User: The target is the calponin-homology domain of Arabidopsis thaliana fimbrin-3.

Target sequence: LPPEKVLLKWMNFHLKKGGYKKTVGNFSSDLKDAQAYAYLLNVLAPEHCDPATLNAEDDLERANMVLEHAERMNCKRYLTAEEIVEGSSYLNLAFVAQIFHERN

Starting minibinder: QDLFDKLQEKAKKLAKLSKNERDDTVNQIVDIVKNFAGLSDDIANKLKSALENELDKFDKLGGEDASSAAKGRLVRTIIAPALITAYLYPLL

Predicted structure:
């Protein structure tokens, strides 16, 4: 199984545990609203997550909060919230790999 | 931690170099990841090719003469394949 597919399976396992209702099938369109990230971090590191993240009305605002929460769990700040919302596949894959490295 | 900092330093250097000045720094990035993860030559060559592809895109944006925003994006798109390779290589 390719490593990016293993990463998606890992992500979806935790997302389902956290109550996320969709399956993430890619590192672009399925991550653009930052909702999957917000659920994922809340499962992996609830102590670092602001409860307001899931209720943010703006995708860019949610993405910024996600990046701040990830930084609290030692994912050094590397991509921008704009790049999450843009759906940059390569950058999102790298960010998920970062989260995986810190919490797996 | 140490890996990320080393990669960021080299990626920032790449954004300032002209096309003809980059090869040594590209090789240094590949070597950093190769030493970190123990890459085979085949995977190291694939990483090098991924970095060269990102630099080709950067050159279409002006290369070392590109905007600060374009240079910032290059730094991130250089780090991305390096991190993916380093962190996911054990899954291969």
């Amino acid at each position: 199984l390719p490593p990016e597919k293993v990463l998606l399976k890992w992500m979806n396992f935790h997302l389902k545990k956290g109550g996320y209702k969709k399956t993430v099938g890619n590192f672009s369109s399925d991550l653009k609203d930052a909702q999957a990230y917000a659920y994922l971090l809340n499962v992996l590191a609830p102590e670092h997550c602001d409860p307001a993240t899931l209720n943010a009305e703006d995708d860019l605002e949610r993405a910024n909060m996600v990046l701040e929460h990830a930084e609290r769990m030692n994912c050094k700040r590397y991509l921008t919230a704009e790049e999450i919302v843009e759906g940059s596949s390569y950058l999102n894959l790298a960010f998920v790999a970062q989260i995986f490295h810190e919490r797996n | 931690q140490d890996l990320f900092d080393k990669l960021q330093e080299k990626a920032k250097k790449l954004a300032k170099l002209s096309k003809n000045e980059r090869d040594d720094t590209v090789n240094q990035i590949v070597d950093i990841v190769k030493n970190f993860a123990g890459l085979s030559d085949d995977i190291a060559n694939k990483l090098k090719s991924a970095l060269e592809n990102e630099l080709d895109k950067f050159d279409k944006l002006g290369g070392e003469d590109a905007s600060s925003a374009a240079k910032g994006r290059l730094v991130r798109t250089i780090i991305a394949p390096a991190l993916i390779t380093a962190y996911l290589y054990p899954l291969l």

All structures and binding effects here are computed predictions, not experimental findings.

What does p.Tyr87Arg do in the binder's fourth helix?

Reply: It ranks far worse than the starting design, which remains the reference. Binder Tyr87 rests against target Ala97, Gln98 and His101. The mutant cannot be placed reliably, but this patch may prefer an aromatic ring to a flexible, charged chain.

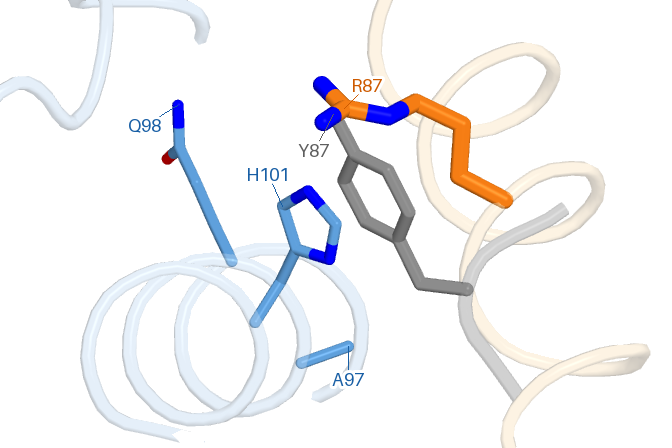
Binder p.Tyr87Arg, with the old side chain gray, the new one orange, and target Ala97, Gln98 and His101 blue. Throughout, dashed lines are the polar contacts of just the one model drawn; only those that persist from model to model count as bonds in the text.

User: And p.Leu88Phe, next door?

Reply: This ranks worse. Binder Leu88 touches target Pro3, Leu7 and Ala97. Phenylalanine trades Ala97 for target Val6 and Phe100, while binder Leu91 loses Val6, suggesting that the ring crowds its neighbor.

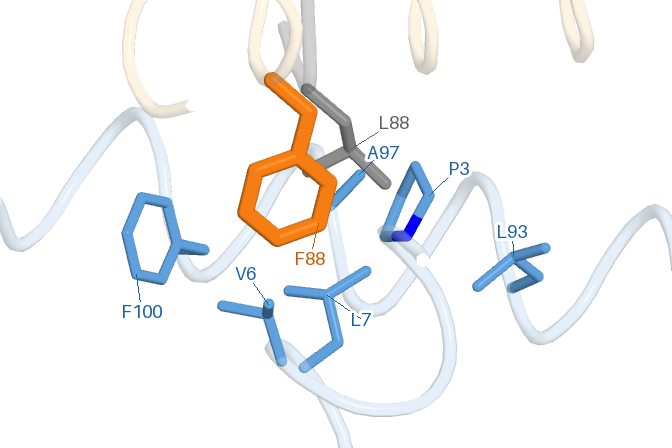
Binder p.Leu88Phe among target Pro3, Val6, Leu7, Ala97 and Phe100.

User: What about p.Asp42Ser in helix 3 with p.Thr77Ile in helix 4?

Reply: The pair ranks better and becomes the reference. Binder Ile77 packs against target Leu91, which threonine only grazes, and binder Leu83 gains target Tyr78. Position 42 has no lasting contact either way. Added hydrophobic packing may help, but neither mutation is isolated.

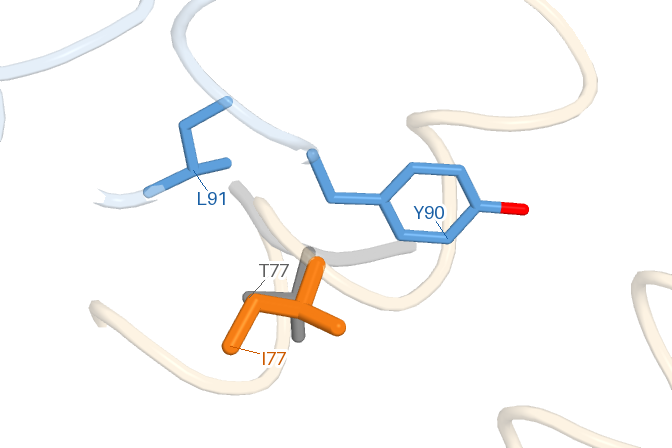
Binder p.Thr77Ile beside target Tyr90 and Leu91.

User: And p.Glu54Lys in helix 3 with p.Pro81Ala in helix 4?

Reply: Together they are predicted to stabilize the complex, and both carry forward. Each position touches target Tyr90 before and after. Binder Arg76 gains target Leu79 and Thr80 but loses a backbone hydrogen bond to Tyr78. Binder Leu88 exchanges target Phe100 for Leu93, and binder Ile77 loosens from target Leu91. Removing proline may relax the helix, though the charge reversal could also matter.

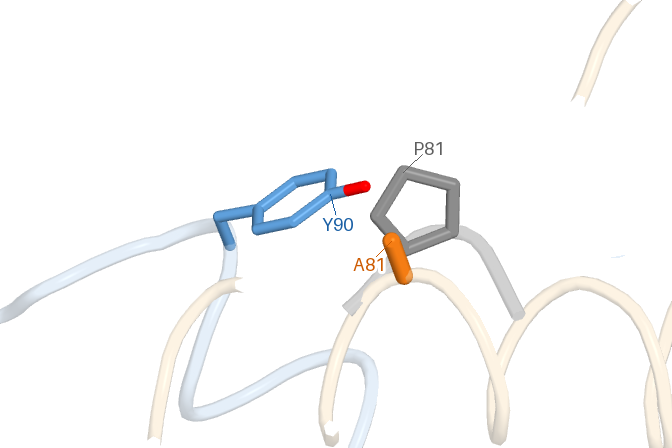
Binder p.Pro81Ala beside target Tyr90.

User: How do p.Arg76Asp and p.Ile84Val fare in helix 4?

Reply: They rank far worse. Binder Arg76 lies along target Tyr78, Leu79 and Thr80 and forms a salt bridge with Glu83. Aspartate touches only Glu83, where like charges probably repel. Binder Val84 retains isoleucine's contacts with target Tyr90, Leu93 and Ala94, although its smaller size may contribute.

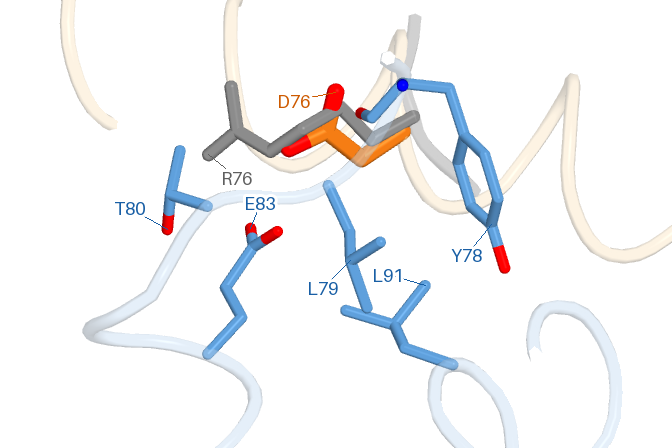
Binder p.Arg76Asp with target Tyr78, Leu79, Thr80 and Glu83.

User: What of p.Ala80Ile in helix 4 with p.Leu92Asp at the tail?

Reply: This mutant ranks far worse and has no dependable pose. In the reference, binder Ala80 meets target Tyr90, and binder Leu92 meets target Pro3. Bulk at the former site or charge at the latter could be responsible.

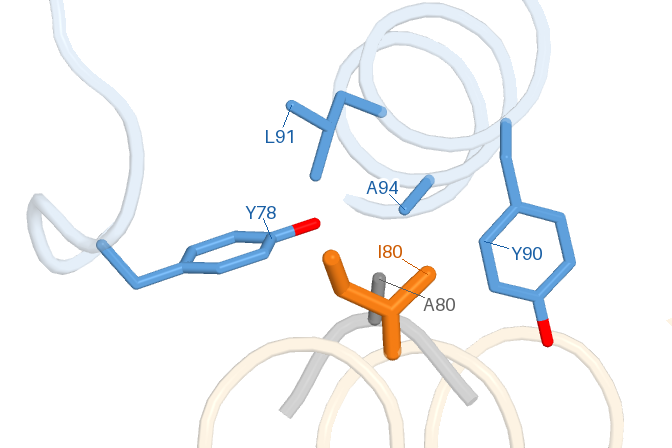
Binder p.Ala80Ile near target Tyr78, Tyr90, Leu91 and Ala94.

User: And p.Ile77Phe with p.Leu91Ser, both in helix 4?

Reply: They are predicted to destabilize the complex greatly. Serine gives up binder Leu91's contacts with target Pro3, Val6 and Phe100. Binder Phe77 settles against target Tyr90, which isoleucine only brushes, but binder Lys54 loses that ring and binder Arg73 loses its salt bridges to target Glu83 and Glu86. Uncovering the nonpolar patch is one plausible cause.

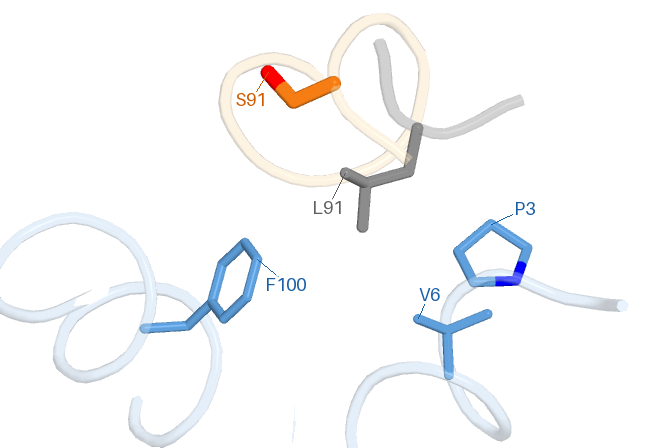
Binder p.Leu91Ser facing target Pro3, Val6 and Phe100.

User: What happens with p.Lys57Glu in helix 3 and p.Leu88Ile?

Reply: The mutant ranks worse. Binder position 57 has no stable contact in either form, and Ile88 keeps leucine's partners, target Pro3, Leu7, Leu93 and Ala97. The contacts leave the decline unexplained.

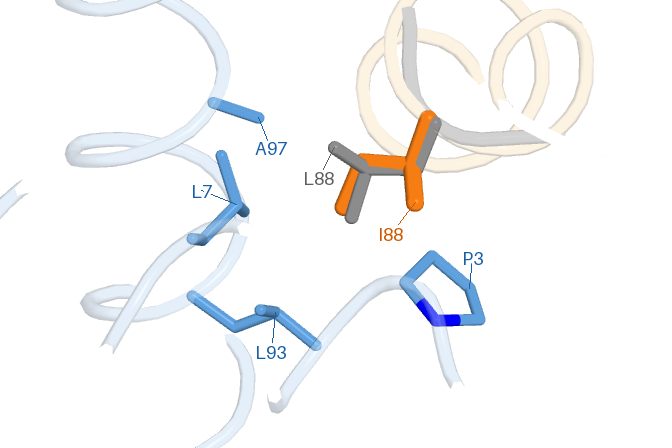
Binder p.Leu88Ile among target Pro3, Leu7, Leu93 and Ala97.

User: And p.Arg73Asp with p.Tyr87Ser, along helix 4?

Reply: That ranks far worse. Binder Asp73 forfeits arginine's salt bridges to target Glu83 and Glu86, while binder Ser87 keeps only target Ala97. Binder Arg76 and Leu88 also shed contacts, though binder Phe36 gains target His101. Lost charge pairing and lost ring packing may both count.

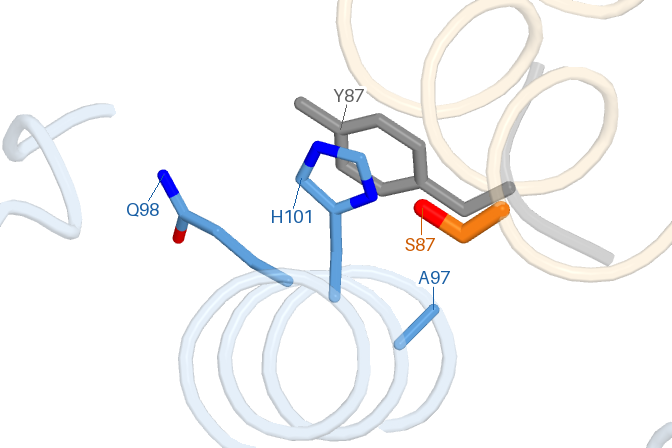
Binder p.Tyr87Ser facing target Ala97, Gln98 and His101.

User: How about p.Arg76Ala with p.Tyr87Glu?

Reply: Strong destabilization is predicted, with no trustworthy pose. The binder loses both an arginine paired with target Glu83 and the ring lying against target Ala97, Gln98 and His101. Their effects cannot be separated here.

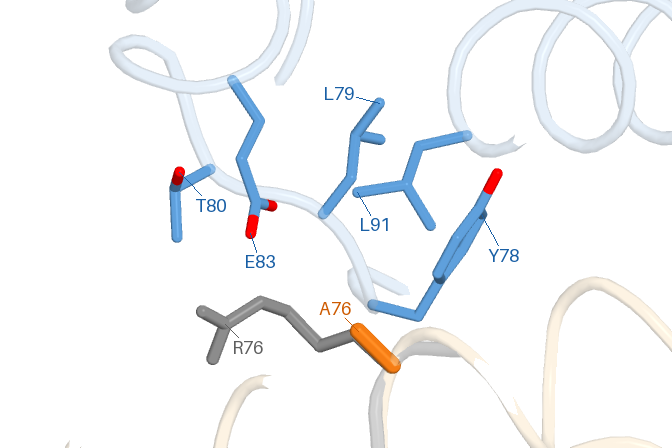
Binder p.Arg76Ala, overlaid on the reference pose, near target Tyr78 and Glu83.

User: What does p.Arg76Val do alone?

Reply: It ranks far worse, showing that binder Arg76 matters in itself. The mutant's placement is uncertain, but valine lacks the charge to pair with target Glu83 and probably the reach to span Tyr78 through Thr80.

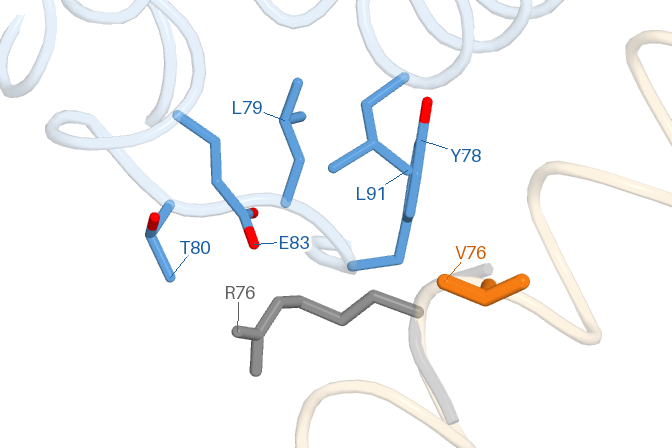
Binder p.Arg76Val, overlaid on the reference pose, near target Tyr78, Thr80 and Glu83.

User: And p.Leu3Phe in helix 1?

Reply: It ranks better and becomes the reference. Neither side chain makes a persistent target contact, so the contacts do not account for the gain.

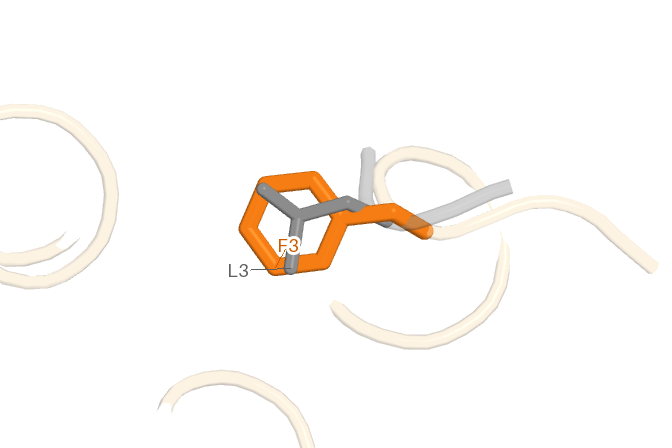
Binder p.Leu3Phe, with no target residue near enough to draw.

User: What about p.Asp23Lys in helix 2 with p.Ile77Thr?

Reply: The ranking is essentially unchanged, so the reference stays. Binder position 23 has no regular partner, and Thr77 touches target Tyr90 as isoleucine now does. Binder Tyr89 replaces binder Leu91 against target Pro3. Isoleucine thus seems dispensable in this setting.

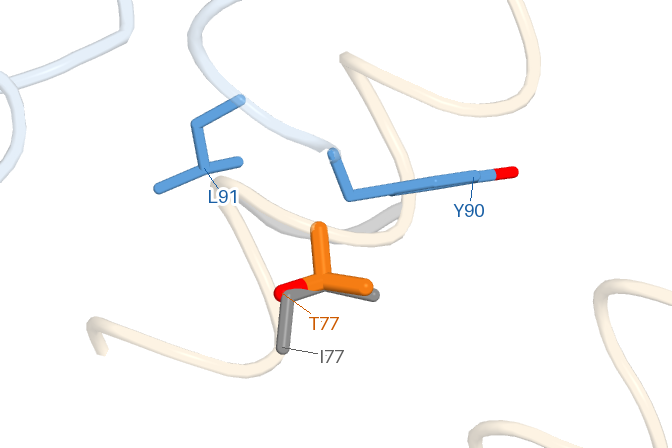
Binder p.Ile77Thr beside target Tyr90 and Leu91.

User: And p.Ala80Tyr with p.Leu88Lys?

Reply: These rank far worse, leaving the pose unresolved. Tyrosine may not fit where binder Ala80 meets target Tyr90, and lysine would bring charge to leucine's nonpolar partners, target Leu7, Leu93 and Ala97.

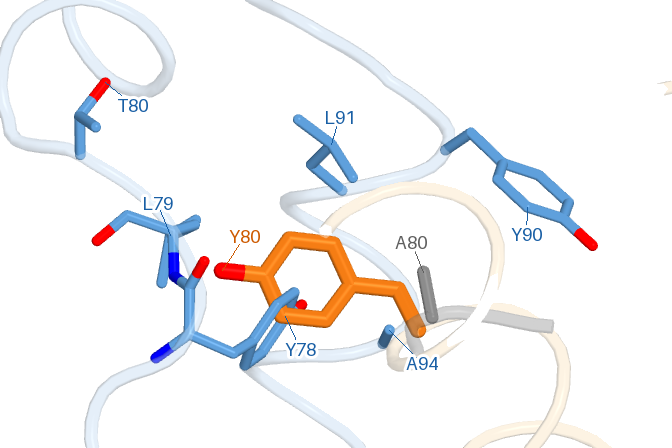
Binder p.Ala80Tyr, overlaid on the reference pose, near target Tyr78, Tyr90 and Ala94.

User: How does p.Arg76Val fare with p.Leu88Ala?

Reply: The complex is predicted to be far less stable, and no reliable arrangement emerges. Valine alone already ranks far worse, so any added cost of shortening binder Leu88 against target Leu7, Leu93 and Ala97 is unknown.

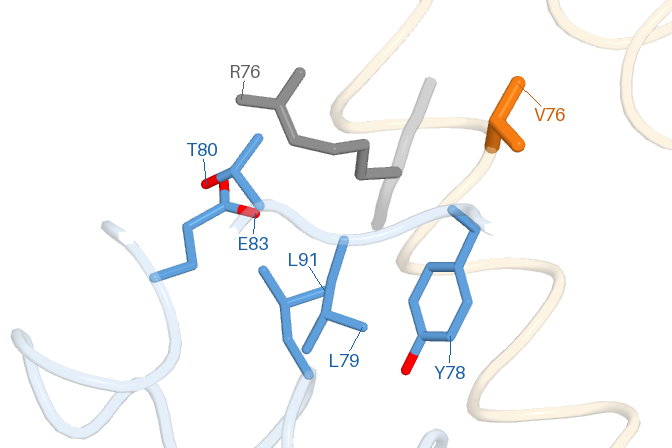
Binder p.Arg76Val, overlaid on the reference pose, beside target Tyr78, Leu79 and Glu83.

User: What about p.Phe36His in helix 2 with p.Leu92Trp?

Reply: They rank about level with the reference and are not kept. Binder His36 lacks phenylalanine's faint contact with target His101, while binder Trp92 meets target Pro3 as leucine does. The salt bridge from binder Asp5 to target Lys76 disappears without an evident net cost.

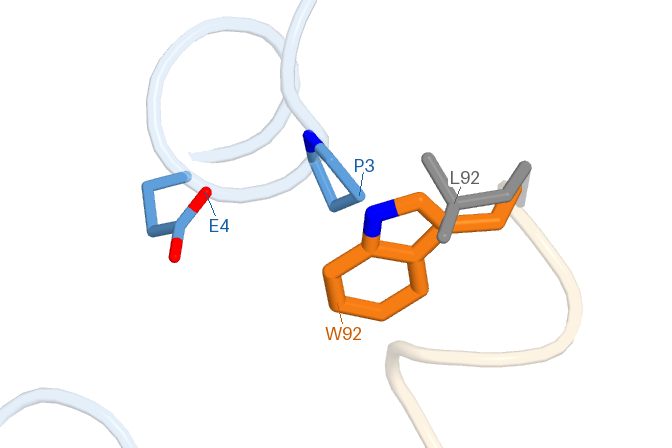
Binder p.Leu92Trp beside target Pro3 and Glu4.

User: And p.Ala81Ile with p.Leu88Ile?

Reply: This mutant ranks far worse. Binder Ile81 still touches target Tyr90, but binder Lys54 and Ile77 lose it, and binder Leu83 loses target Gln98. Binder Ile88 keeps leucine's contacts and adds target Pro3. Crowding around Tyr90 is plausible, though both mutants containing Ile88 fall behind.

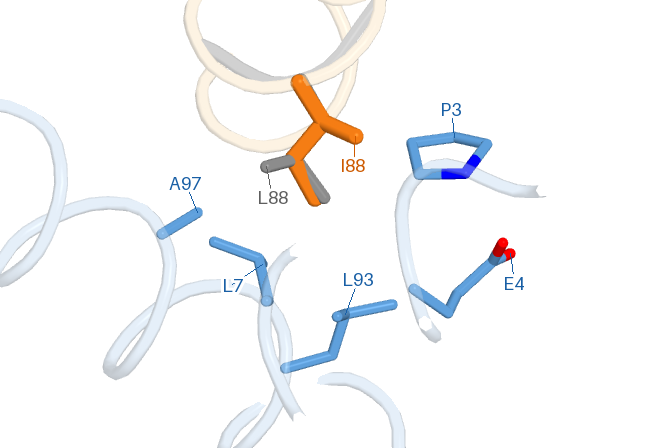
Binder p.Leu88Ile with target Pro3, Leu7, Leu93 and Ala97.

User: Which design is best overall?

Reply: The one carrying p.Leu3Phe, p.Asp42Ser, p.Glu54Lys, p.Thr77Ile and p.Pro81Ala. It ranks far better than the start, and its interface is confidently predicted.

Its sequence: QDFFDKLQEKAKKLAKLSKNERDDTVNQIVDIVKNFAGLSDSIANKLKSALENKLDKFDKLGGEDASSAAKGRLVRIIIAAALITAYLYPLL

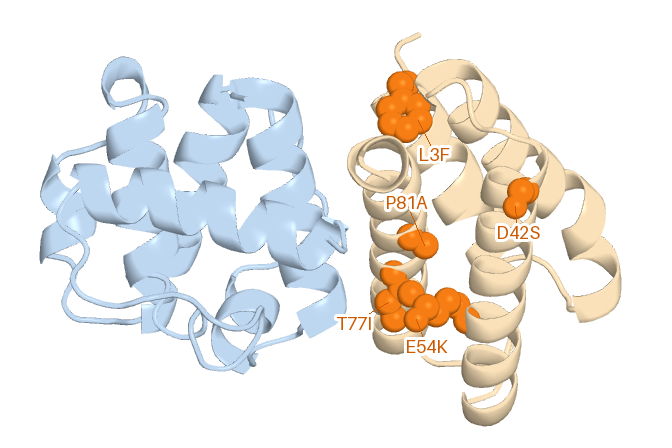
The whole complex, with the target pale blue, the binder pale orange and the mutated side chains as orange spheres.

User: What does this target want from a binder?

Reply: The predictions favor an interface carried by helix 4, positively charged at one end and hydrophobic toward the other. Binder Arg76 pairs with target Glu83, and binder Arg73 with target Glu83 and Glu86. Small residues appear to suit binder positions 80 and 81 against target Tyr90, with binder Ile84 alongside, though that evidence comes from paired mutations.

Further along, they favor tyrosine at binder position 87 against target Ala97, Gln98 and His101. Leucines at binder positions 88 and 91 cover the target's nonpolar patch around Val6, Leu7, Leu93 and Phe100. Binder positions 77 and 92 seem more tolerant.

In the binder, the predictions argue against short or acidic replacements for the interface arginines, loss of the ring at 87, bulk at 80 or 81, and substitutes for leucine that are aromatic, beta-branched or charged at 88, or small and polar at 91.